A glutamate on one helix of the target, an EthD family reductase from Actinomycetes, stood out at the binding site, cupped by a loop of the starting nanobody. All structures and outcomes here came from computational prediction, not measurement, and real binding may differ.

Target sequence: MTVKLMVLYTQPVDGDAFDEHYLGVHAPLVEAVPGLQRWESARVSGAADGGESTFHRVAELYFTDMESLEAALGSDEGRATGRDYRQIAPPGSRMFIAALDE

Starting nanobody: AVQLQASGGGFVQPGGSLRLSCAASGFTISNYAMGWFRQAPGKEREFVSSITSRGSYTNYADSVKGRFTISRDNSKNTVYLQMNSLRAEDTATYYCAKLVIDSNLGFYDYWGQGTQVTVSS

Numbering ran sequentially along each chain, not by an antibody scheme. The glutamate was target Glu67, hydrogen-bonded by binder Thr52, Arg54, Gly55 and Ser56 in CDR2. Binder Ser53 bonded to target Glu70, while Leu99, Ile101 and Phe107 in CDR3 gathered around target Leu73, near strand residues Met95 and Ile97.

Round 1 paired G55Y with L99I. The Gly55 backbone had bonded to target Glu67, and Leu99 had rested against target Glu70 and Leu73. The variant's predicted affinity was far lower than that of the start, which remained the working design. No reliable pose emerged. Tyrosine may have distorted the CDR2 turn, but neither mutation was tested alone.

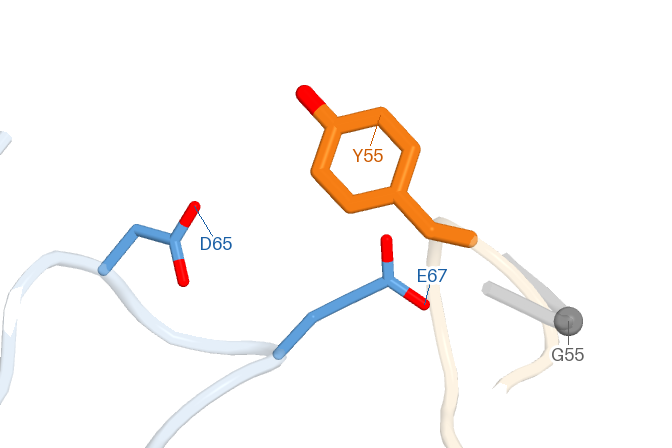
G55Y laid onto the earlier pose, with the old residue gray, the new one orange, and target Asp65 and Glu67 blue. The close-ups each come from a single predicted structure, whose polar contacts are dashed; the text follows the consensus of the predictions, so the two can differ.

Round 2 made N104Y in CDR3, where Asn104 had no lasting target contact. Predicted effect on the binder's hold: tighter, and the variant became the working design. Tyr104 bonded through its backbone to target Tyr85, and both lay against and hydrogen-bonded to target Arg94. This new foothold apparently outweighed contacts lost at binder Asn59 and Ile101.

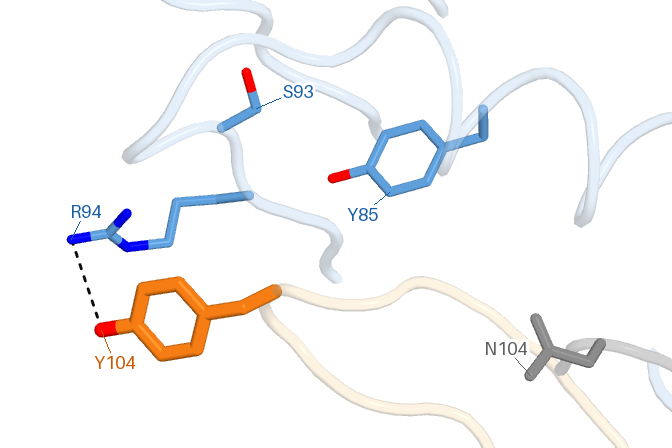
N104Y near target Tyr85, Ser93 and Arg94, with the old binder laid onto the new pose.

Round 3 tried Y104Q, replacing the tyrosine that engaged target Tyr85 and Arg94. The prediction read as a probably neutral change, and Tyr104 stayed. Gln104 kept the backbone bond to Tyr85 but let go of Arg94, suggesting that the arginine contacts were dispensable.

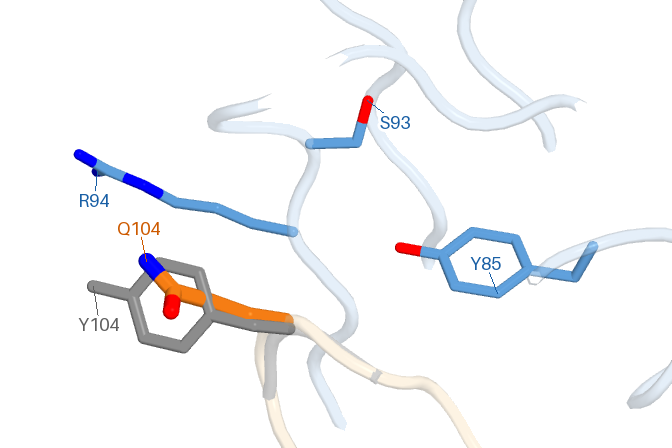
Y104Q beside target Tyr85, Ser93 and Arg94.

Round 4 combined R54F, S56Y and F107L. Arg54 and Ser56 had bonded to target Glu67, while Phe107 had nestled among target Leu73, Gly78, Thr81, Gly82 and Met95, its backbone bonded to Arg86. Modelled affinity fell far below the working design's, and the set was dropped. With no trustworthy pose, crowding at Glu67 and an underfilled hollow around binder position 107 were only possible explanations.

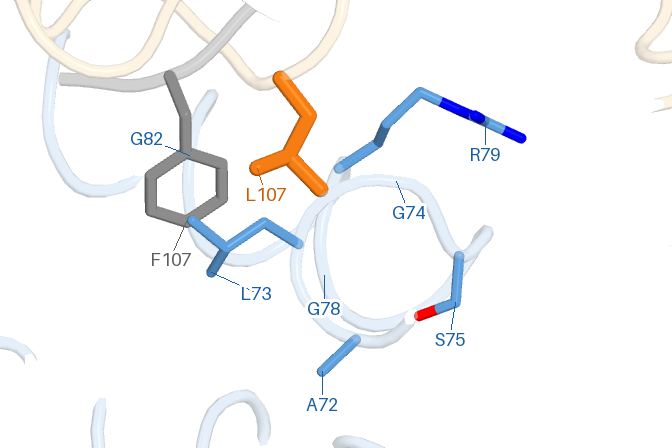
F107L laid onto the earlier pose, near target Leu73, Gly78, Arg79 and Gly82.

Round 5 made S56G, S103P and Y104N. Ser56 had bonded to target Glu67, Ser103 had paired backbones with target Met95, and Tyr104 had engaged target Tyr85 and Arg94. Expected effect on the hold: looser, so none was kept. Pro103 preserved the pairing, but Gly56 retained only its backbone bond, and Asn104 bonded to Arg94 without reaching Tyr85. Losing the serine hydroxyl or the Tyr85 bond could have been responsible.

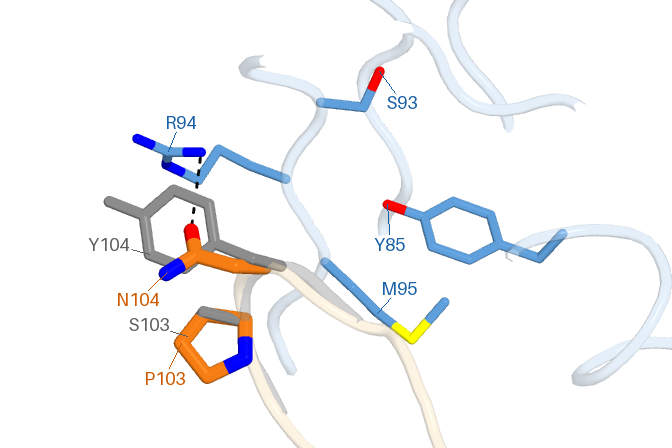
Y104N and S103P beside target Tyr85, Arg94 and Met95.

Round 6 brought T28S, T52S and D109F. Thr28 had no persistent contact, Thr52 had bonded to target Glu67 and touched Glu70 and Ala71, and Asp109 had formed a salt bridge with target Arg79. The computed verdict was probably a better binder, and all three entered the working design. Ser28 stayed off the interface, Ser52 kept the Glu67 bond, and Phe109 lay on target Gly74 and Arg79. A ring covering that surface may have been worth more than the salt bridge, though its share was not isolated.

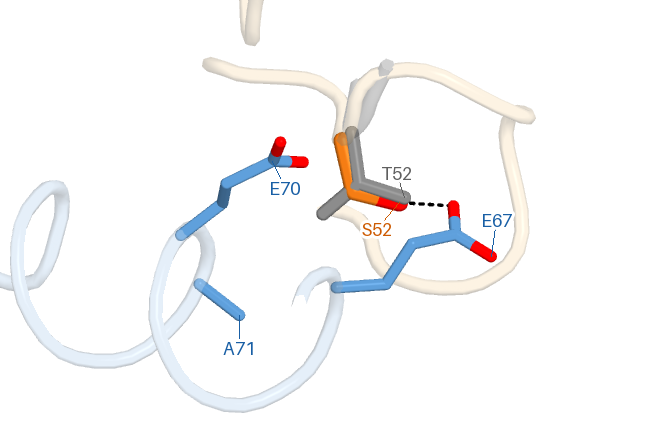
T52S beside target Glu67, Glu70 and Ala71.

Round 7 tried S52K, G55H and D102V. Ser52 and Gly55 had bonded to target Glu67, and Asp102 had grazed target Met95. Predicted affinity was far lower, and the working design stood. The variant could not be placed with confidence. Two larger side chains in CDR2 plausibly left too little room for the glutamate.

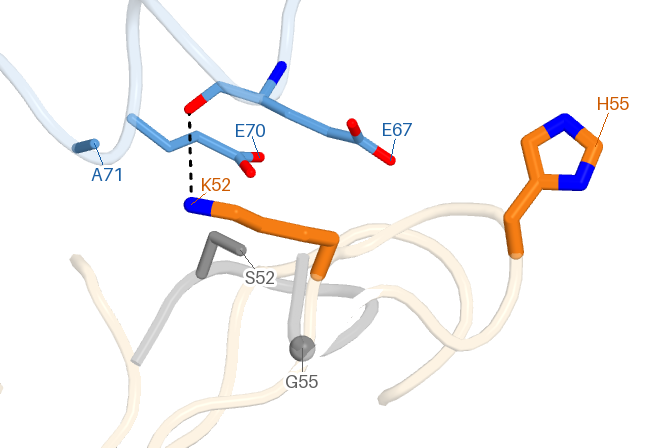
S52K and G55H near target Glu67, Glu70 and Ala71.

Round 8 made L99Y alone, at a leucine that had leaned on target Glu70. Modelled effect on the hold: much looser, so Leu99 stayed. Tyr99 touched target Leu73 instead, while binder Ile101, Phe107 and Phe109 lost contact with target Leu73, Gly78 and Gly74, respectively. The larger ring seemed to push its neighbours off the target.

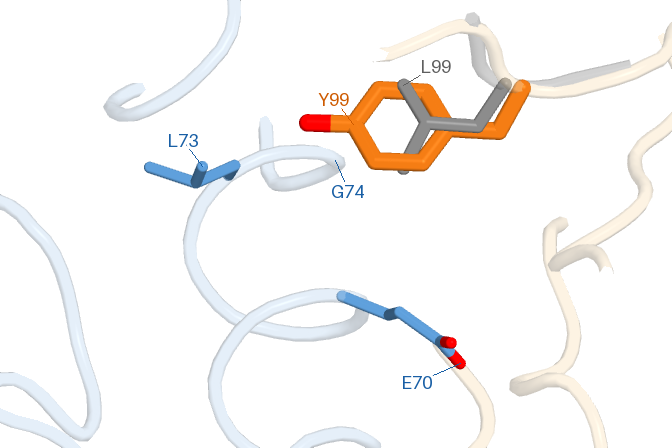
L99Y beside target Glu70, Leu73 and Gly74.

Round 9 combined S52R, N59T and L99K. Ser52 had bonded to target Glu67 and Asn59 to the backbone of target Ala71, while Leu99 had touched target Glu70. The prediction indicated a probably much worse binder, which was discarded. No dependable pose was found. Positive charges might seem suited to two glutamates, but these long side chains perhaps did not fit.

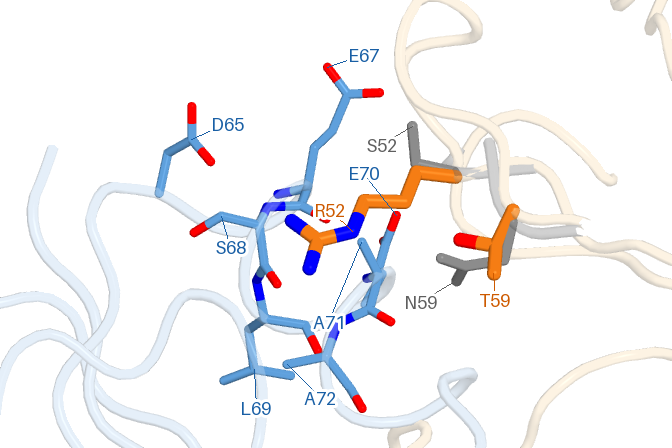
S52R and N59T laid onto the earlier pose, near target Glu67, Glu70 and Ala71.

Round 10 made Y57N and F109Q. Tyr57 had covered target Glu67, Ser68 and Ala71, and Phe109 had covered target Gly74 and Arg79. Computed affinity was lower, and both rings were retained. Asn57 reached only Ala71, Gln109 merely brushed its partners, and binder Gly55 lost its Glu67 bond. The smaller amides probably could not replace the rings' broad contact.

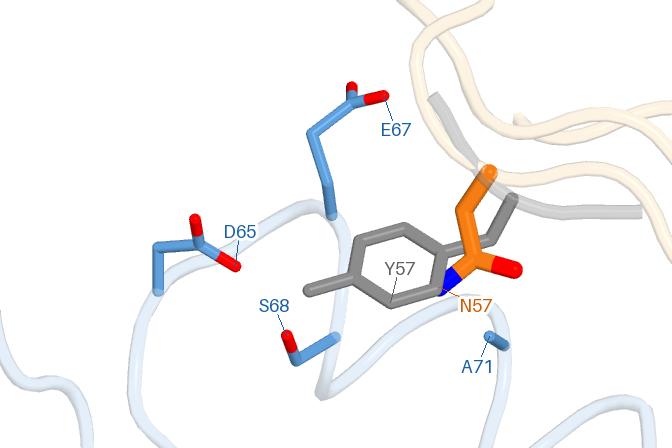
Y57N beside target Glu67, Ser68 and Ala71.

Round 11 paired L99Y with I101T. Leu99 had touched target Glu70, and Ile101 had sat against target Leu73 and Ile97. Predicted effect on the hold: much looser, and neither was kept. Tyr99 hydrogen-bonded to the backbone of target Glu70 and Gly74, but Thr101 scarcely reached its partners and binder Phe109 again lost Gly74. The new bonds apparently did not repay the disturbed nonpolar packing.

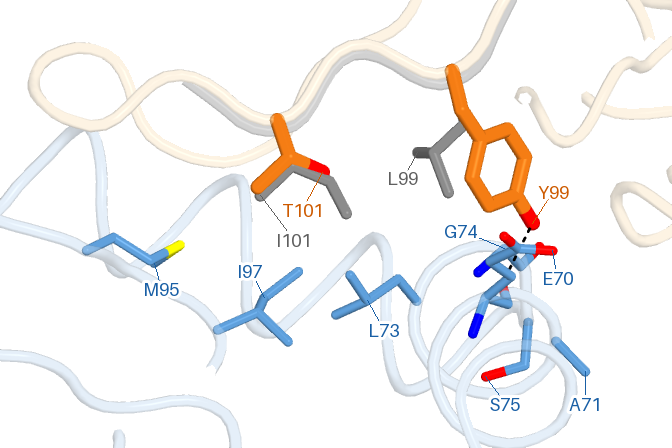
L99Y and I101T near target Glu70, Leu73, Gly74 and Ile97.

Round 12 tried R54W and G55D. Both old residues had bonded to target Glu67 through their backbones, and Arg54 had also lain against it. The modelled verdict was probably a worse binder, and the pair was set aside. Both backbone bonds survived, though Trp54 no longer rested on the glutamate. Repulsion between Asp55 and Glu67, or the loss of glycine's flexibility, may have contributed.

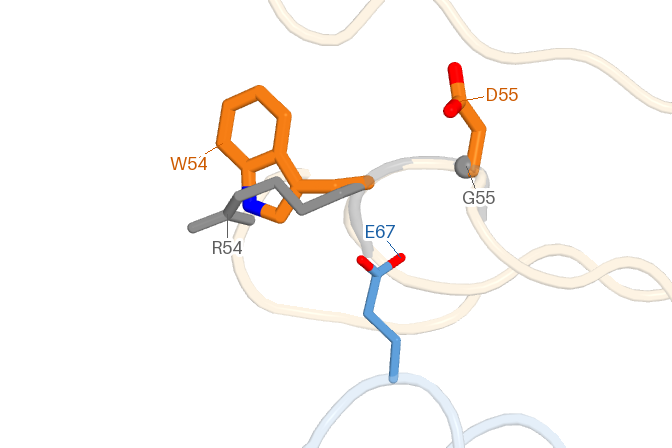
R54W and G55D beside target Glu67.

Round 13 made L99D, D102E and Y108F. Leu99 had contacted target Glu70, while Asp102 and Tyr108 had only skimmed target Met95 and Arg86, respectively. Expected affinity was far lower, and the working design was unchanged. The binder shifted, none of the new residues held a steady contact, and binder Ser103 and Tyr104 lost their backbone bonds. An acid placed beside Glu70 was the likeliest cause, though not an isolated one.

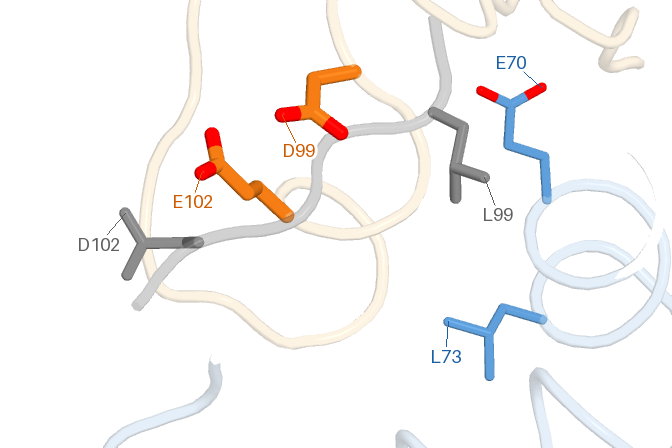
L99D and D102E with target Glu70 and Leu73.

Round 14 made N31L in CDR1, where Asn31 had just grazed target Glu70. Computed effect on the hold: neither tighter nor looser, so Asn31 stayed. Leu31 made the same faint contact, and the position was probably too peripheral to matter.

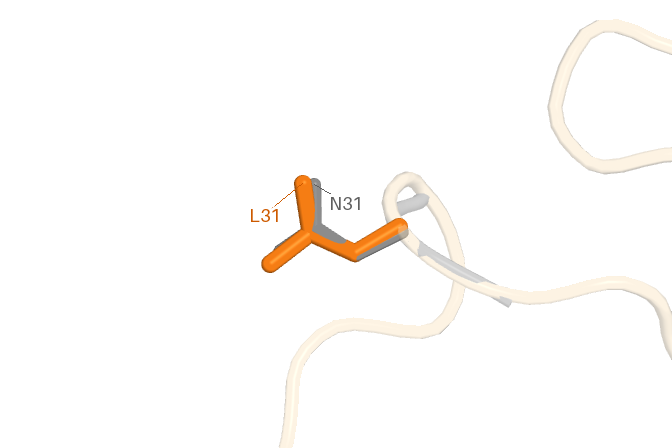
N31L, with no target residue near enough to be drawn.

Round 15 combined S56N and Y57R. Ser56 had bonded to target Glu67 through backbone and side chain, and Tyr57 had lain across target Glu67, Ser68 and Ala71. The prediction read as probably a worse binder, and it was not adopted. Arg57 gained a salt bridge with target Asp65 and a bond to Ser68, but binder positions 52, 54, 55 and 56 lost their bonds to Glu67. That network seemed more valuable than the new charge pair.

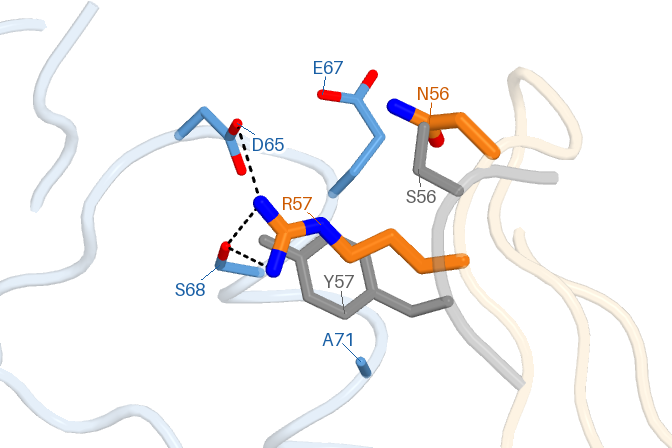
Y57R and S56N beside target Asp65, Glu67 and Ser68.

Round 16 tried R54H, at an arginine that had rested on target Glu67 and bonded to it through the backbone. Predicted affinity was about the same, and Arg54 remained. His54 kept just the backbone bond, and binder Ser56 settled against the glutamate. The position appeared to contribute through its main chain more than its charge.

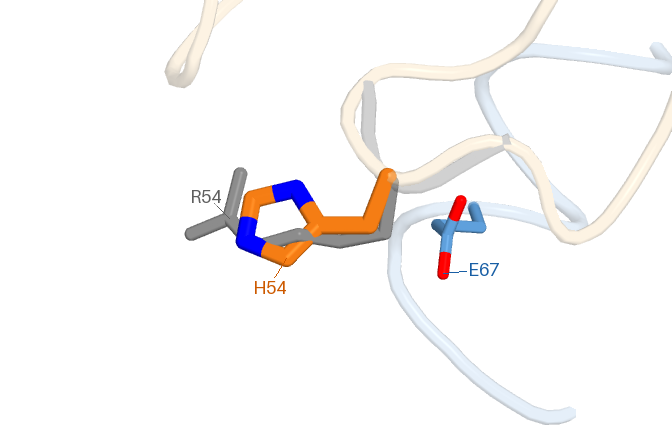
R54H beside target Glu67.

Round 17 made S52N, where the serine had touched and hydrogen-bonded to target Glu67. Modelled effect on the hold: much looser, so Ser52 stayed. Asn52 pressed against target Glu67 and Glu70 without bonding, and the backbone bonds from binder Arg54, Gly55 and Ser56 disappeared. Even this modestly longer side chain seemed to dislodge the glutamate from the loop.

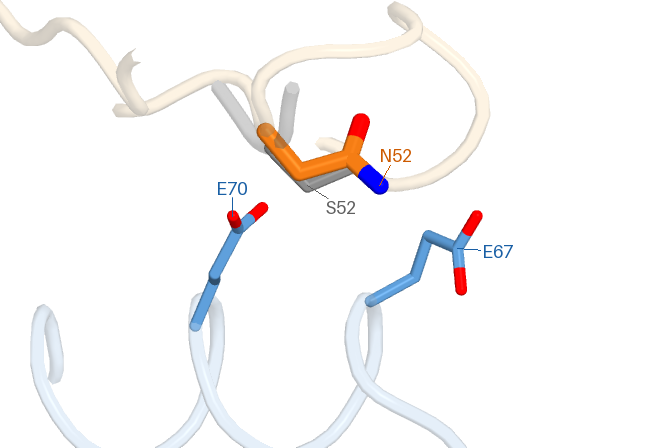
S52N beside target Glu67 and Glu70.

Round 18 paired L105E with F107W. Leu105 had brushed target Tyr85 and Arg86, and Phe107 had sat among target Leu73, Gly78, Thr81, Gly82 and Met95, its backbone bonded to Arg86. The computed verdict was probably a better binder, and both joined the working design. Glu105 remained marginal. Trp107 kept the old contacts, reached target Leu5 and hydrogen-bonded to the backbone of Leu73 and Gly78. The indole likely suited this glycine-lined hollow by supplying both bulk and a donor, although F107W was not tested alone.

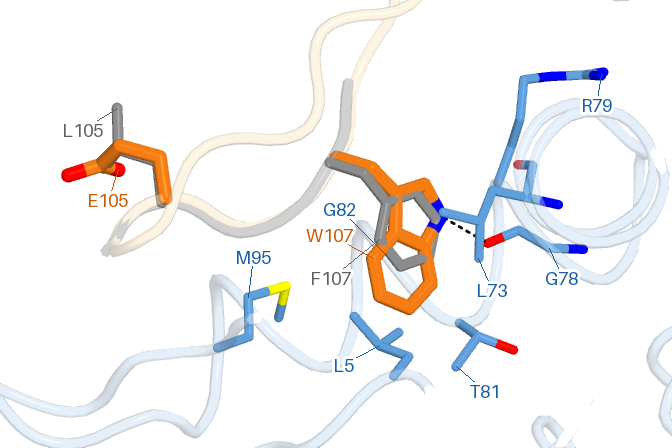
F107W and L105E with target Leu5, Leu73, Gly78, Gly82 and Met95.

Round 19 made I101D and W107Y. Ile101 had lain against target Leu73 and Ile97, and Trp107 had filled the adjoining hollow. Predicted affinity was far lower, and both were rejected. There was no credible pose to inspect. A charge on the hydrophobic patch was probably costly, and the smaller ring may have added to the loss.

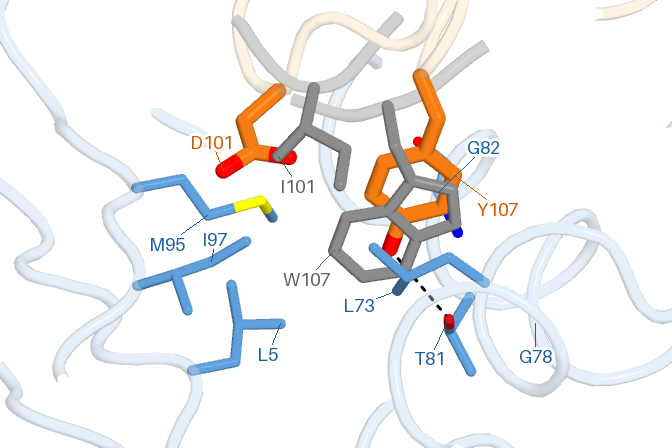
W107Y and I101D near target Leu5, Leu73, Met95 and Ile97.

The best design overall was the one from round 18, carrying T28S, T52S, N104Y, L105E, F107W and D109F. It was predicted to bind far better than the start, with a confidently modelled interface.

Final nanobody: AVQLQASGGGFVQPGGSLRLSCAASGFSISNYAMGWFRQAPGKEREFVSSISSRGSYTNYADSVKGRFTISRDNSKNTVYLQMNSLRAEDTATYYCAKLVIDSYEGWYFYWGQGTQVTVSS

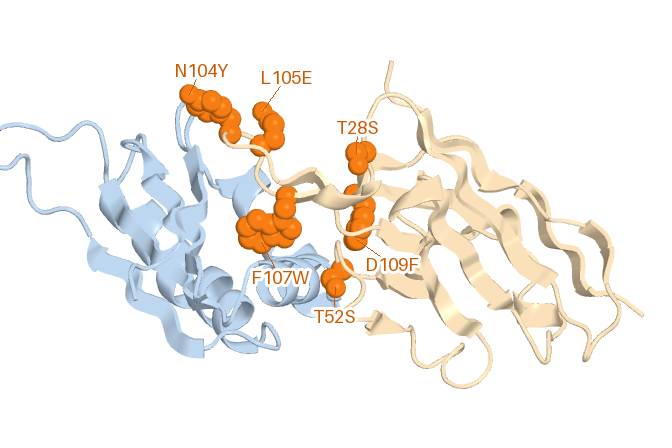
The whole final complex, with the target pale blue, the binder pale orange and side chains that differ from the start as orange spheres.

The predictions favored a compact CDR2 that cradled target Glu67 with backbone and hydroxyl hydrogen bonds. On the binder, that meant serine or threonine at 52, glycine at 55 and serine at 56, with Ser53 bonding to target Glu70 and Tyr57 covering the helix. Position 54 accepted histidine as well as arginine.

In CDR3 they favored leucine at 99, a nonpolar side chain such as isoleucine at 101, tryptophan at 107 for the hollow beside target Leu73, and phenylalanine at 109 over target Gly74 and Arg79. Backbone bonds from binder positions 103 and 104 to target Met95 and Tyr85 completed the interface, with tyrosine or glutamine serving at 104. Many of these preferences rested on grouped mutations. The clearest things to avoid were a longer side chain at 52 and a bulky ring at 99. Less directly, the predictions also disfavored replacing Gly55, putting charge at 99 or 101, and trading the Glu67 network for a nearby salt bridge.